Interviewer: The target is a carboxymuconolactone decarboxylase-like domain-containing protein from Bacteroidota.

Target sequence: METTLNFEIKTSENAPAASQSILAAAKKAYGFAPNLLGLMGNHPALLHAYWEGDNFLAKNSVLTPIERQVAFLSASYENNCHYCMAAHSTIGQMTKVPQDVIDALREGTTIPNAKLEALSQYVKATTVKRGRVSEEDIQNFLSAGFTQESMLEVITIVGFKVFTNYINYLAQTPVDAAFQANAWTPRS

Starting minibinder: QDLSEEDYQKLFQLAVQALNDEETDNEYLREFLGVDDSADVEVYYDEEKDEVVVKVGDKTFVFKLFI

In silico complex, binder last:
Amino acid sequence: METTLNFEIKTSENAPAASQSILAAAKKAYGFAPNLLGLMGNHPALLHAYWEGDNFLAKNSVLTPIERQVAFLSASYENNCHYCMAAHSTIGQMTKVPQDVIDALREGTTIPNAKLEALSQYVKATTVKRGRVSEEDIQNFLSAGFTQESMLEVITIVGFKVFTNYINYLAQTPVDAAFQANAWTPRS
Amino acid sequence: QDLSEEDYQKLFQLAVQALNDEETDNEYLREFLGVDDSADVEVYYDEEKDEVVVKVGDKTFVFKLFI
């Protein structure tokens, strides 16, 4: 795609002032500032909303680390995000998501774990239906052992993936070297 | 211990390989980090902190896992 848009990947030194401390914190947290955050840094409100929300979720989640990665990959798959599929495949491997689960999520096939498949289907329904999930969607999710609070966390996760998946398309975010082994080609 | 951003990204990739039961060449990690060829190597996921720790000799690197 040839685009006339030109978003610059910002650093803690050249970003708008209100983005600089977050970009420095990200570099400290990872050793490098992921390209996604450098692009979000062009607009401090987007960067703050995502960074602060995602950090709070990580410390206050009612899903396990594996379940969160399944949810992130499920939403990103439906939103067709090249960057988030690569990044969350990589983070999924680091957090011990089984590779056959990651592979299913990347291919859009059935996850070989019934509870994780139920989670993935509920996240995908929330994403595709823009929150207007059916009674059947709700019952399948609850029957798999999730809770009403989990339903609200799925809203949170889907919302965060709107922030990330949308900017990654708009800006054509280059995939960081750290995530490149898990590069993922968007569907046509 | 202060790696370039490019070297941090490579270390991140090596940590991923080690954690997925892919062969990780401990000698390559020692050479990459410039430490003794007998240095201890340990790579693990800390579930309580949701972070990955890489220890090679007396060097320690921590990767927080949120994006």

Designer: Every structure and outcome here is a computed prediction, not a measurement.

Interviewer: The first mutant changes the binder's glutamine 9 to serine and leucine 65 to aspartate. Gln9 touches the target's Phe32, Ala177 and Ala178, while Leu65 rests on its Met94. What happens to binding?

Designer: Predicted binding drops sharply. Ser9 loses target Ala177, and Asp65 only grazes Met94. A charge probably suits that greasy surface poorly, though either edit could be responsible.

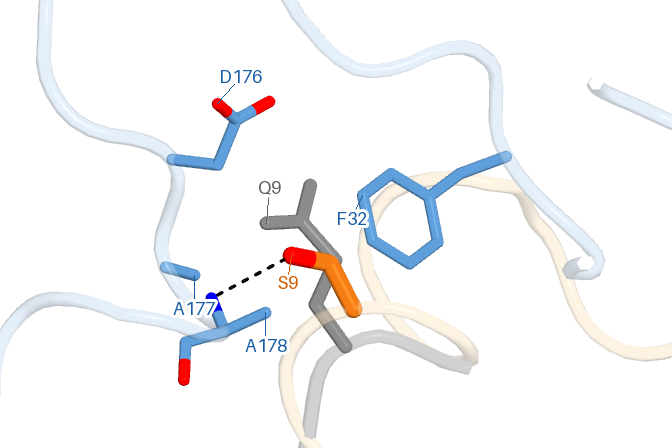
Glutamine 9 to serine, with the old side chain gray, the new one orange, and target Phe32, Ala177 and Ala178 blue. The close-ups each come from a single predicted structure, whose polar contacts are dashed; a bond that most other predictions lack is treated as absent in the text.

Interviewer: Gain, loss or no change from glutamate 5 to glycine with lysine 64 to proline? Glu5 forms a salt bridge with target Lys27, and Lys64 a backbone hydrogen bond with target Ala29.

Designer: A predicted loss. Both links disappear, either of which could matter: glycine has no charge, and proline has no backbone hydrogen to donate.

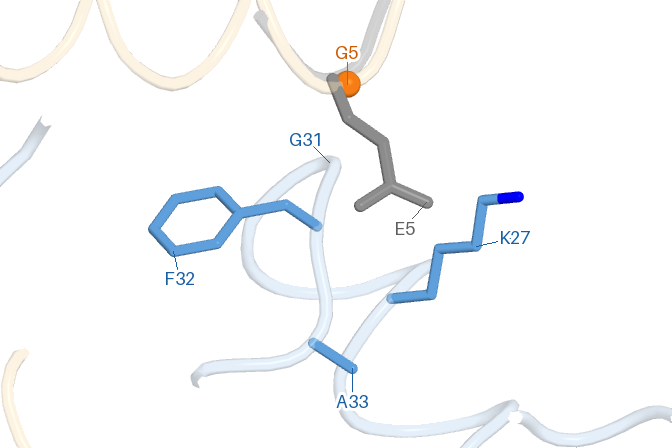
Glutamate 5 to glycine, near target Lys27 and Phe32.

Interviewer: Is tyrosine 45 to phenylalanine with isoleucine 67 to valine favourable? Tyr45 touches target Thr95, and Ile67 sits among target Tyr30, Pro34, Ile91 and Phe179.

Designer: No, it is predicted to be strongly unfavourable. Phe45 still touches Thr95, but Val67 trades those hydrophobic neighbours for target Asp54 and Phe72. Valine may be too short, though the missing tyrosine hydroxyl could also count.

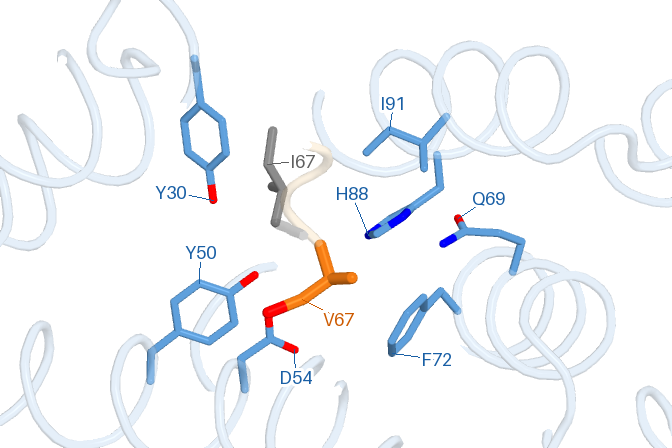
Isoleucine 67 to valine, with target Tyr30, Asp54, Phe72 and Ile91.

Interviewer: Should glutamate 5 to phenylalanine, replacing the partner of target Lys27, bind worse than the working design?

Designer: Yes, far worse in the prediction. The binder cannot be placed reliably, so the cause is uncertain, although phenylalanine cannot form the salt bridge.

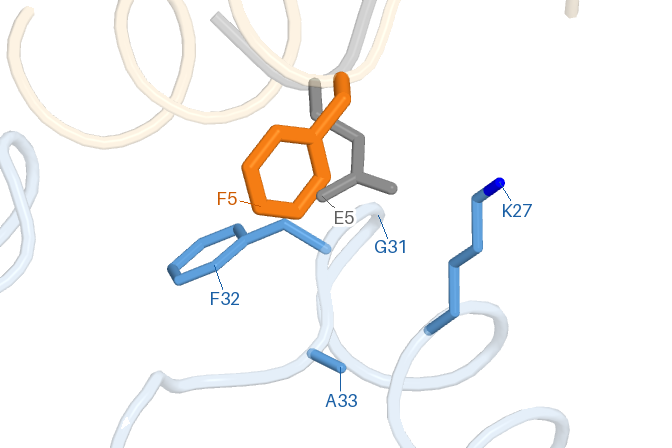
Glutamate 5 to phenylalanine, near target Lys27 and Phe32.

Interviewer: Take phenylalanine 12 to proline. Phe12, in the binder's first helix, lies against target Thr90, Met94, Ala178 and Phe179. How does binding respond?

Designer: Modelled binding falls steeply. Of those partners, Pro12 keeps only Met94 and Ala178. It probably underfills the patch and strains the helix.

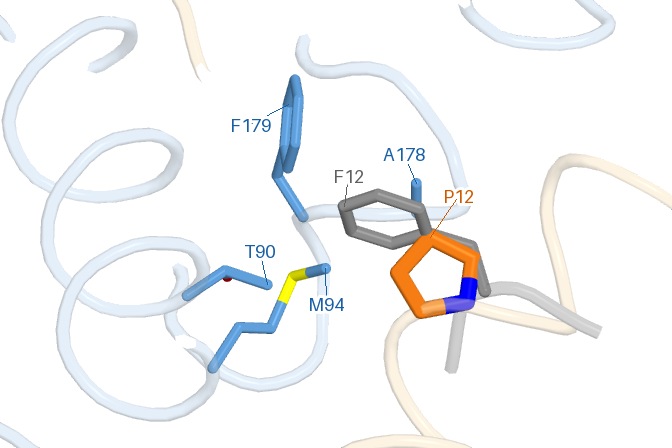
Phenylalanine 12 to proline, with target Thr90, Met94, Ala178 and Phe179.

Interviewer: Gain or loss from lysine 64 to serine with isoleucine 67 to leucine? Lys64 bonds to target Ala29, and Ile67 ends the chain beside target Ile91 and Phe179.

Designer: A predicted gain, so this becomes the working design. Ser64 preserves the backbone bond. Leu67 leaves target Tyr30 but adds Leu37 and a backbone hydrogen bond to Asp54. Leucine may fit better, but the edits cannot be separated.

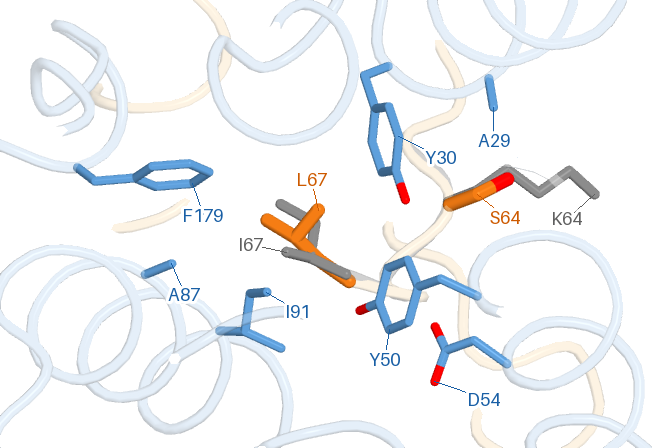
Lysine 64 to serine and isoleucine 67 to leucine, with target Ala29, Asp54, Ile91 and Phe179.

Interviewer: Is valine 16 to alanine favourable? Val16 meets target Gln93 and Met94.

Designer: Yes, it is predicted to help, and it carries forward. Ala16 keeps Met94, while the binder's Asn20 gains contact with target Gln93 and a hydrogen bond to Gln99. A smaller side chain may let the helix settle closer.

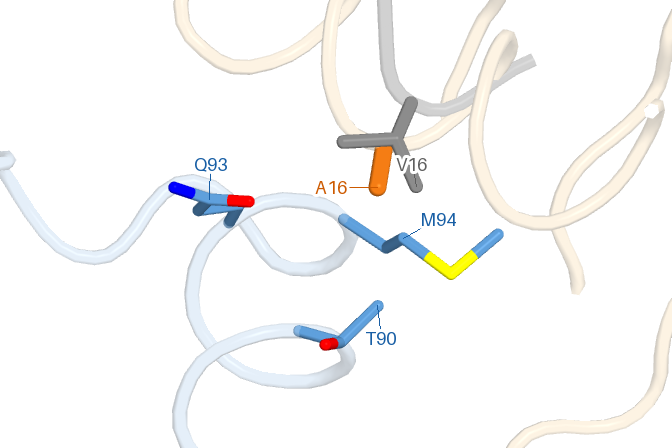
Valine 16 to alanine, beside target Gln93 and Met94.

Interviewer: Should aspartate 7 to glutamate with aspartate 50 to asparagine bind worse? Asp7 has no lasting target contact, and Asp50 forms a salt bridge with target Arg68.

Designer: No, it is expected to bind better, and both edits join the working design. Glu7 also lacks a steady partner, and Asn50 gives up the bridge. The binder's Phe12 gains target Tyr30, but Leu67 loses backbone bonds to target Tyr50 and His88. These contacts don't explain the improvement.

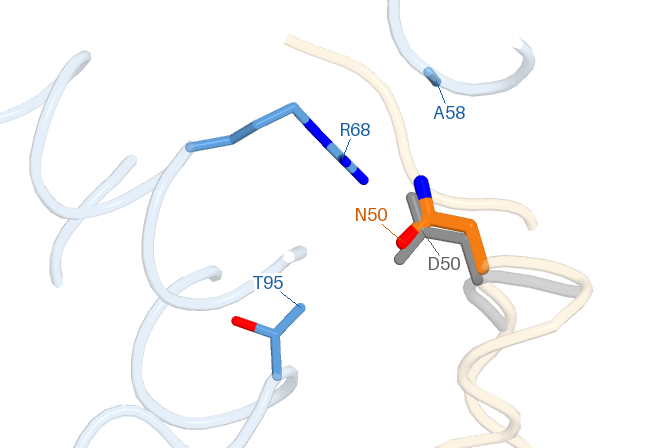
Aspartate 50 to asparagine, near target Ala58, Arg68 and Thr95.

Interviewer: What does tyrosine 45 to methionine do? Tyr45, on the binder's first strand, now touches target Pro65 and Thr95.

Designer: Predicted binding weakens greatly. Met45 keeps Thr95 but loses Pro65. Tyrosine's ring and hydroxyl together may span this surface better.

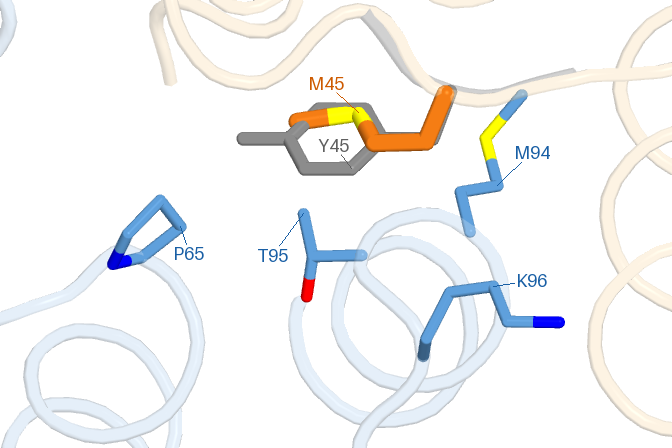
Tyrosine 45 to methionine, with target Pro65 and Thr95.

Interviewer: Gain or loss from glutamine 9 to phenylalanine with phenylalanine 66 to threonine? Gln9 hydrogen-bonds to the backbone of target Ala177 and Ala178. Phe66 nestles among target Ala26, Ala29, Tyr30, Pro34, Leu37 and Trp51.

Designer: A large predicted loss. Phe9 keeps its neighbours but cannot make those bonds. Thr66 retains a backbone bond to Tyr30 but rests on target Asn55, outside the hydrophobic pocket. Either could be costly.

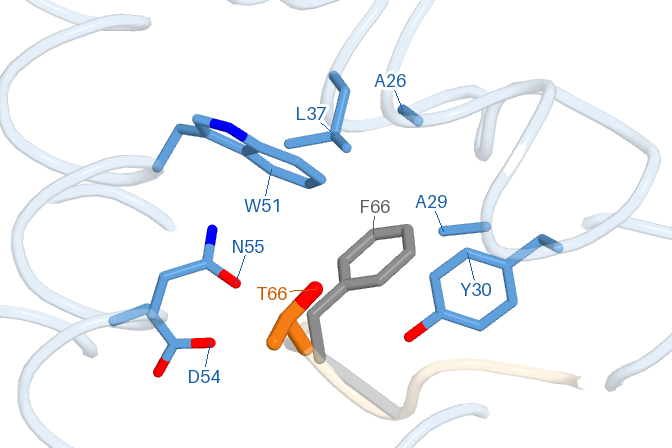
Phenylalanine 66 to threonine, with target Tyr30, Leu37, Trp51 and Asn55.

Interviewer: Is alanine 15 to phenylalanine with phenylalanine 66 to tryptophan favourable? Ala15 just brushes target Met94, and Phe66 occupies that pocket.

Designer: No, the prediction is much worse. Phe15 finds no stable partner, and Trp66 shifts to target Asn55, as threonine does. The pocket may be sized for phenylalanine, though neither replacement appears alone.

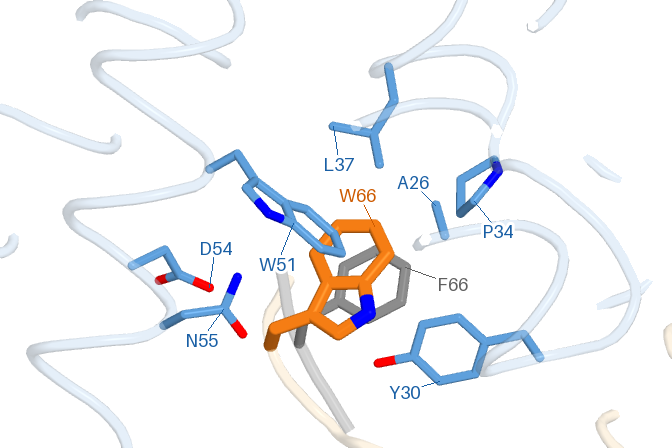
Phenylalanine 66 to tryptophan, with target Tyr30, Leu37, Trp51 and Asn55.

Interviewer: Should phenylalanine 12 to glutamine with leucine 19 to tyrosine bind worse? Phe12 covers the patch around target Met94 and Phe179, and Leu19 touches target Met94 and Lys96.

Designer: Yes, much worse, as modelled. Gln12 swaps its packing for a hydrogen bond to target Tyr30's backbone. Tyr19 keeps its neighbours but loses a backbone bond to Lys96. Lost hydrophobic cover is a plausible contributor.

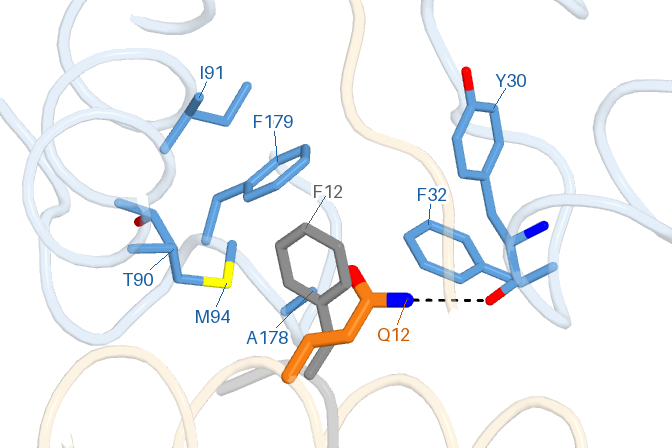
Phenylalanine 12 to glutamine, with target Tyr30, Met94 and Phe179.

Interviewer: What follows from phenylalanine 12 to tyrosine with alanine 15 to arginine? The originals both sit by target Met94, with Phe12 in firmer contact.

Designer: Computed binding drops heavily. Tyr12 keeps much of the packing and bonds to target Tyr30's backbone, while Arg15 brings positive charge near target Lys96. The binder's Ala16 and Leu19 lose Met94. Repulsion, a poorly accommodated hydroxyl, or both may displace the helix.

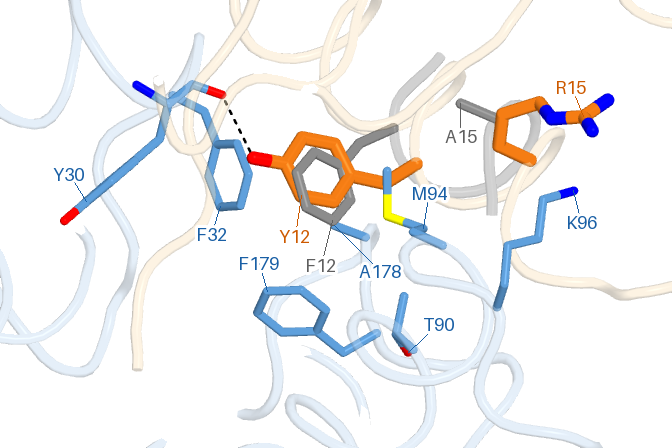
Phenylalanine 12 to tyrosine and alanine 15 to arginine, with target Tyr30, Met94 and Lys96.

Interviewer: Gain or loss from glutamate 5 to tyrosine with tyrosine 45 to threonine? The originals meet target Lys27, and Pro65 and Thr95, respectively.

Designer: A substantial predicted loss. Tyr5 touches Lys27 without a salt bridge, and Thr45 leaves Pro65 and Thr95. They make new hydrogen bonds to the backbone of target Ala33 and Met94, which apparently don't compensate.

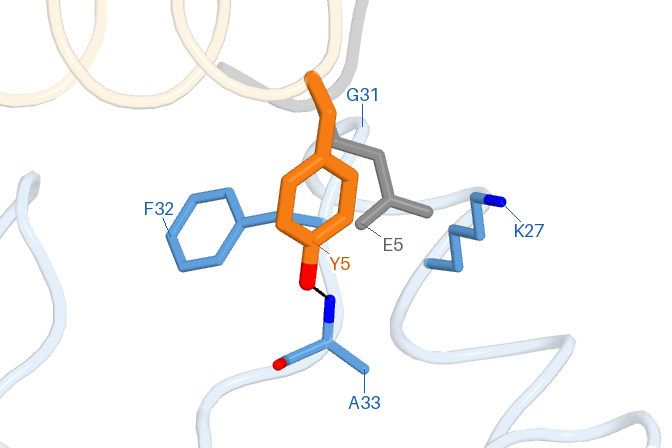
Glutamate 5 to tyrosine, with target Lys27, Phe32 and Ala33.

Interviewer: Is phenylalanine 12 to proline favourable in the current working design, where Phe12 also reaches target Tyr30 and Phe32?

Designer: No, it is again predicted to be far worse. Pro12 holds only target Met94 and Ala178, and the binder's Ala16, Leu19 and Asn20 lose contacts, consistent with a disturbed helix.

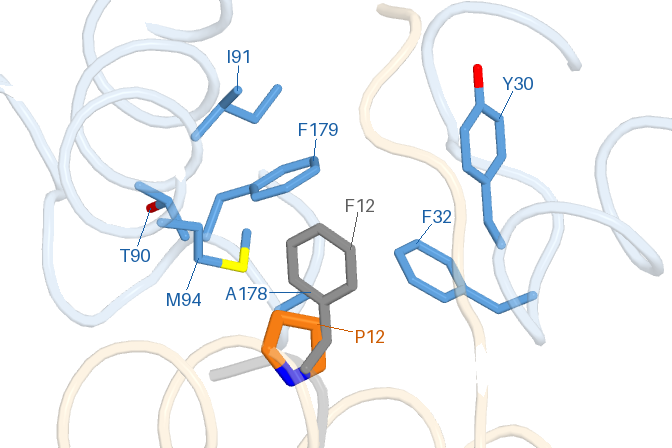
Phenylalanine 12 to proline, with target Tyr30, Phe32, Met94 and Ala178.

Interviewer: Should glutamate 5 to asparagine with tyrosine 45 to serine bind worse? Glu5 still pairs with target Lys27, and Tyr45 with Pro65 and Thr95.

Designer: Yes, considerably worse by prediction. Asn5 hardly reaches the target, and Ser45 exchanges its packing for a bond to target Met94's backbone. Polarity alone seems insufficient, though the blame can't be divided.

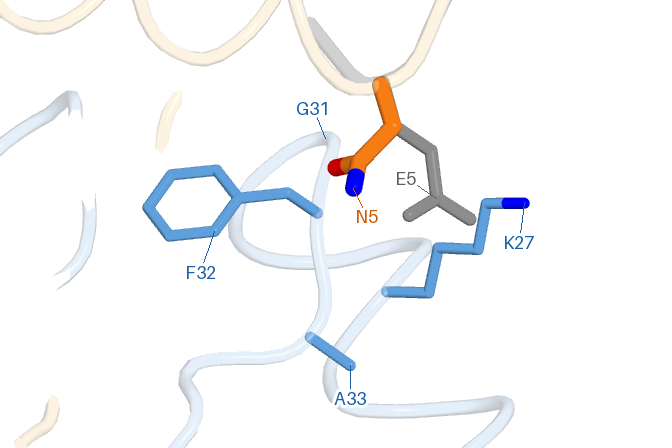
Glutamate 5 to asparagine, near target Lys27, Gly31 and Phe32.

Interviewer: And phenylalanine 12 to leucine, in the patch running from target Tyr30 to Phe179?

Designer: Predicted binding stays about level, so Phe12 remains. Leu12 loses target Thr90 and Phe179 but keeps Tyr30, Phe32, Met94 and Ala178. Nonpolar bulk that suits a helix seems to matter more than a ring.

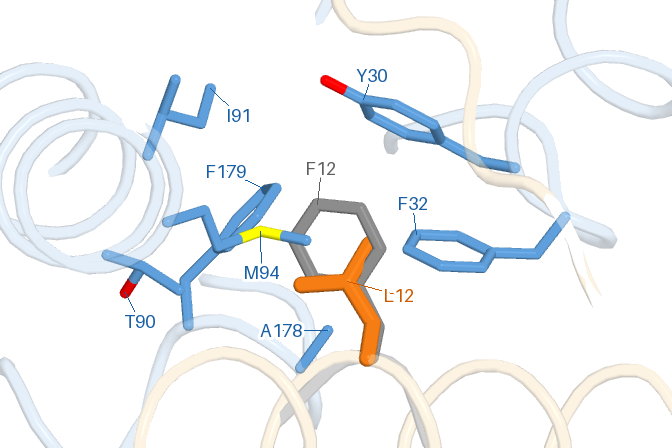
Phenylalanine 12 to leucine, with target Tyr30, Phe32, Met94 and Ala178.

Interviewer: Which design comes out best?

Designer: The one carrying Glu7, Ala16, Asn50, Ser64 and Leu67. It is predicted to bind far better than the start, with a confidently modelled interface.

Final sequence: QDLSEEEYQKLFQLAAQALNDEETDNEYLREFLGVDDSADVEVYYDEEKNEVVVKVGDKTFVFSLFL

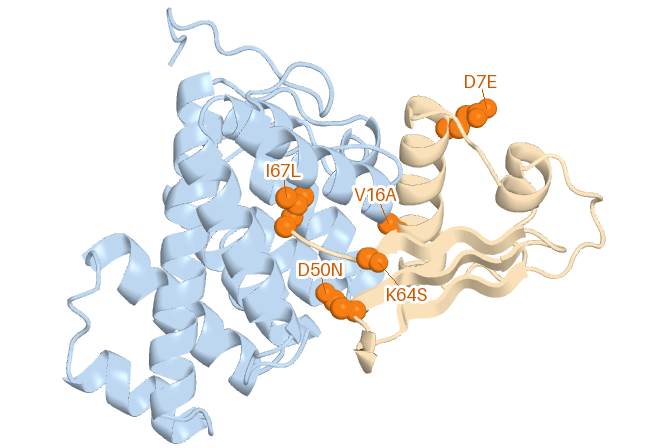
The final complex, with the target pale blue, the binder pale orange and the changed side chains as orange spheres.

Interviewer: What does this target want from a binder?

Designer: Along the binder's first helix, the predictions favour glutamate at 5 facing target Lys27, phenylalanine or leucine at 12 against target Met94, and a small alanine at 16. On the first strand, they favour tyrosine at 45 over target Pro65 and Thr95.

Evidence from paired edits is less certain. It supports glutamine at 9 for hydrogen bonding, a backbone donor at 64, and Leu65, Phe66 and Leu67 as a hydrophobic tail. The salt bridge to target Arg68 appears dispensable.

The predictions argue against proline at 12 or 64 and against removing the charge at 5. More tentatively, they disfavour polar groups at 12 or 65, bulk or positive charge at 15, and resizing Phe66.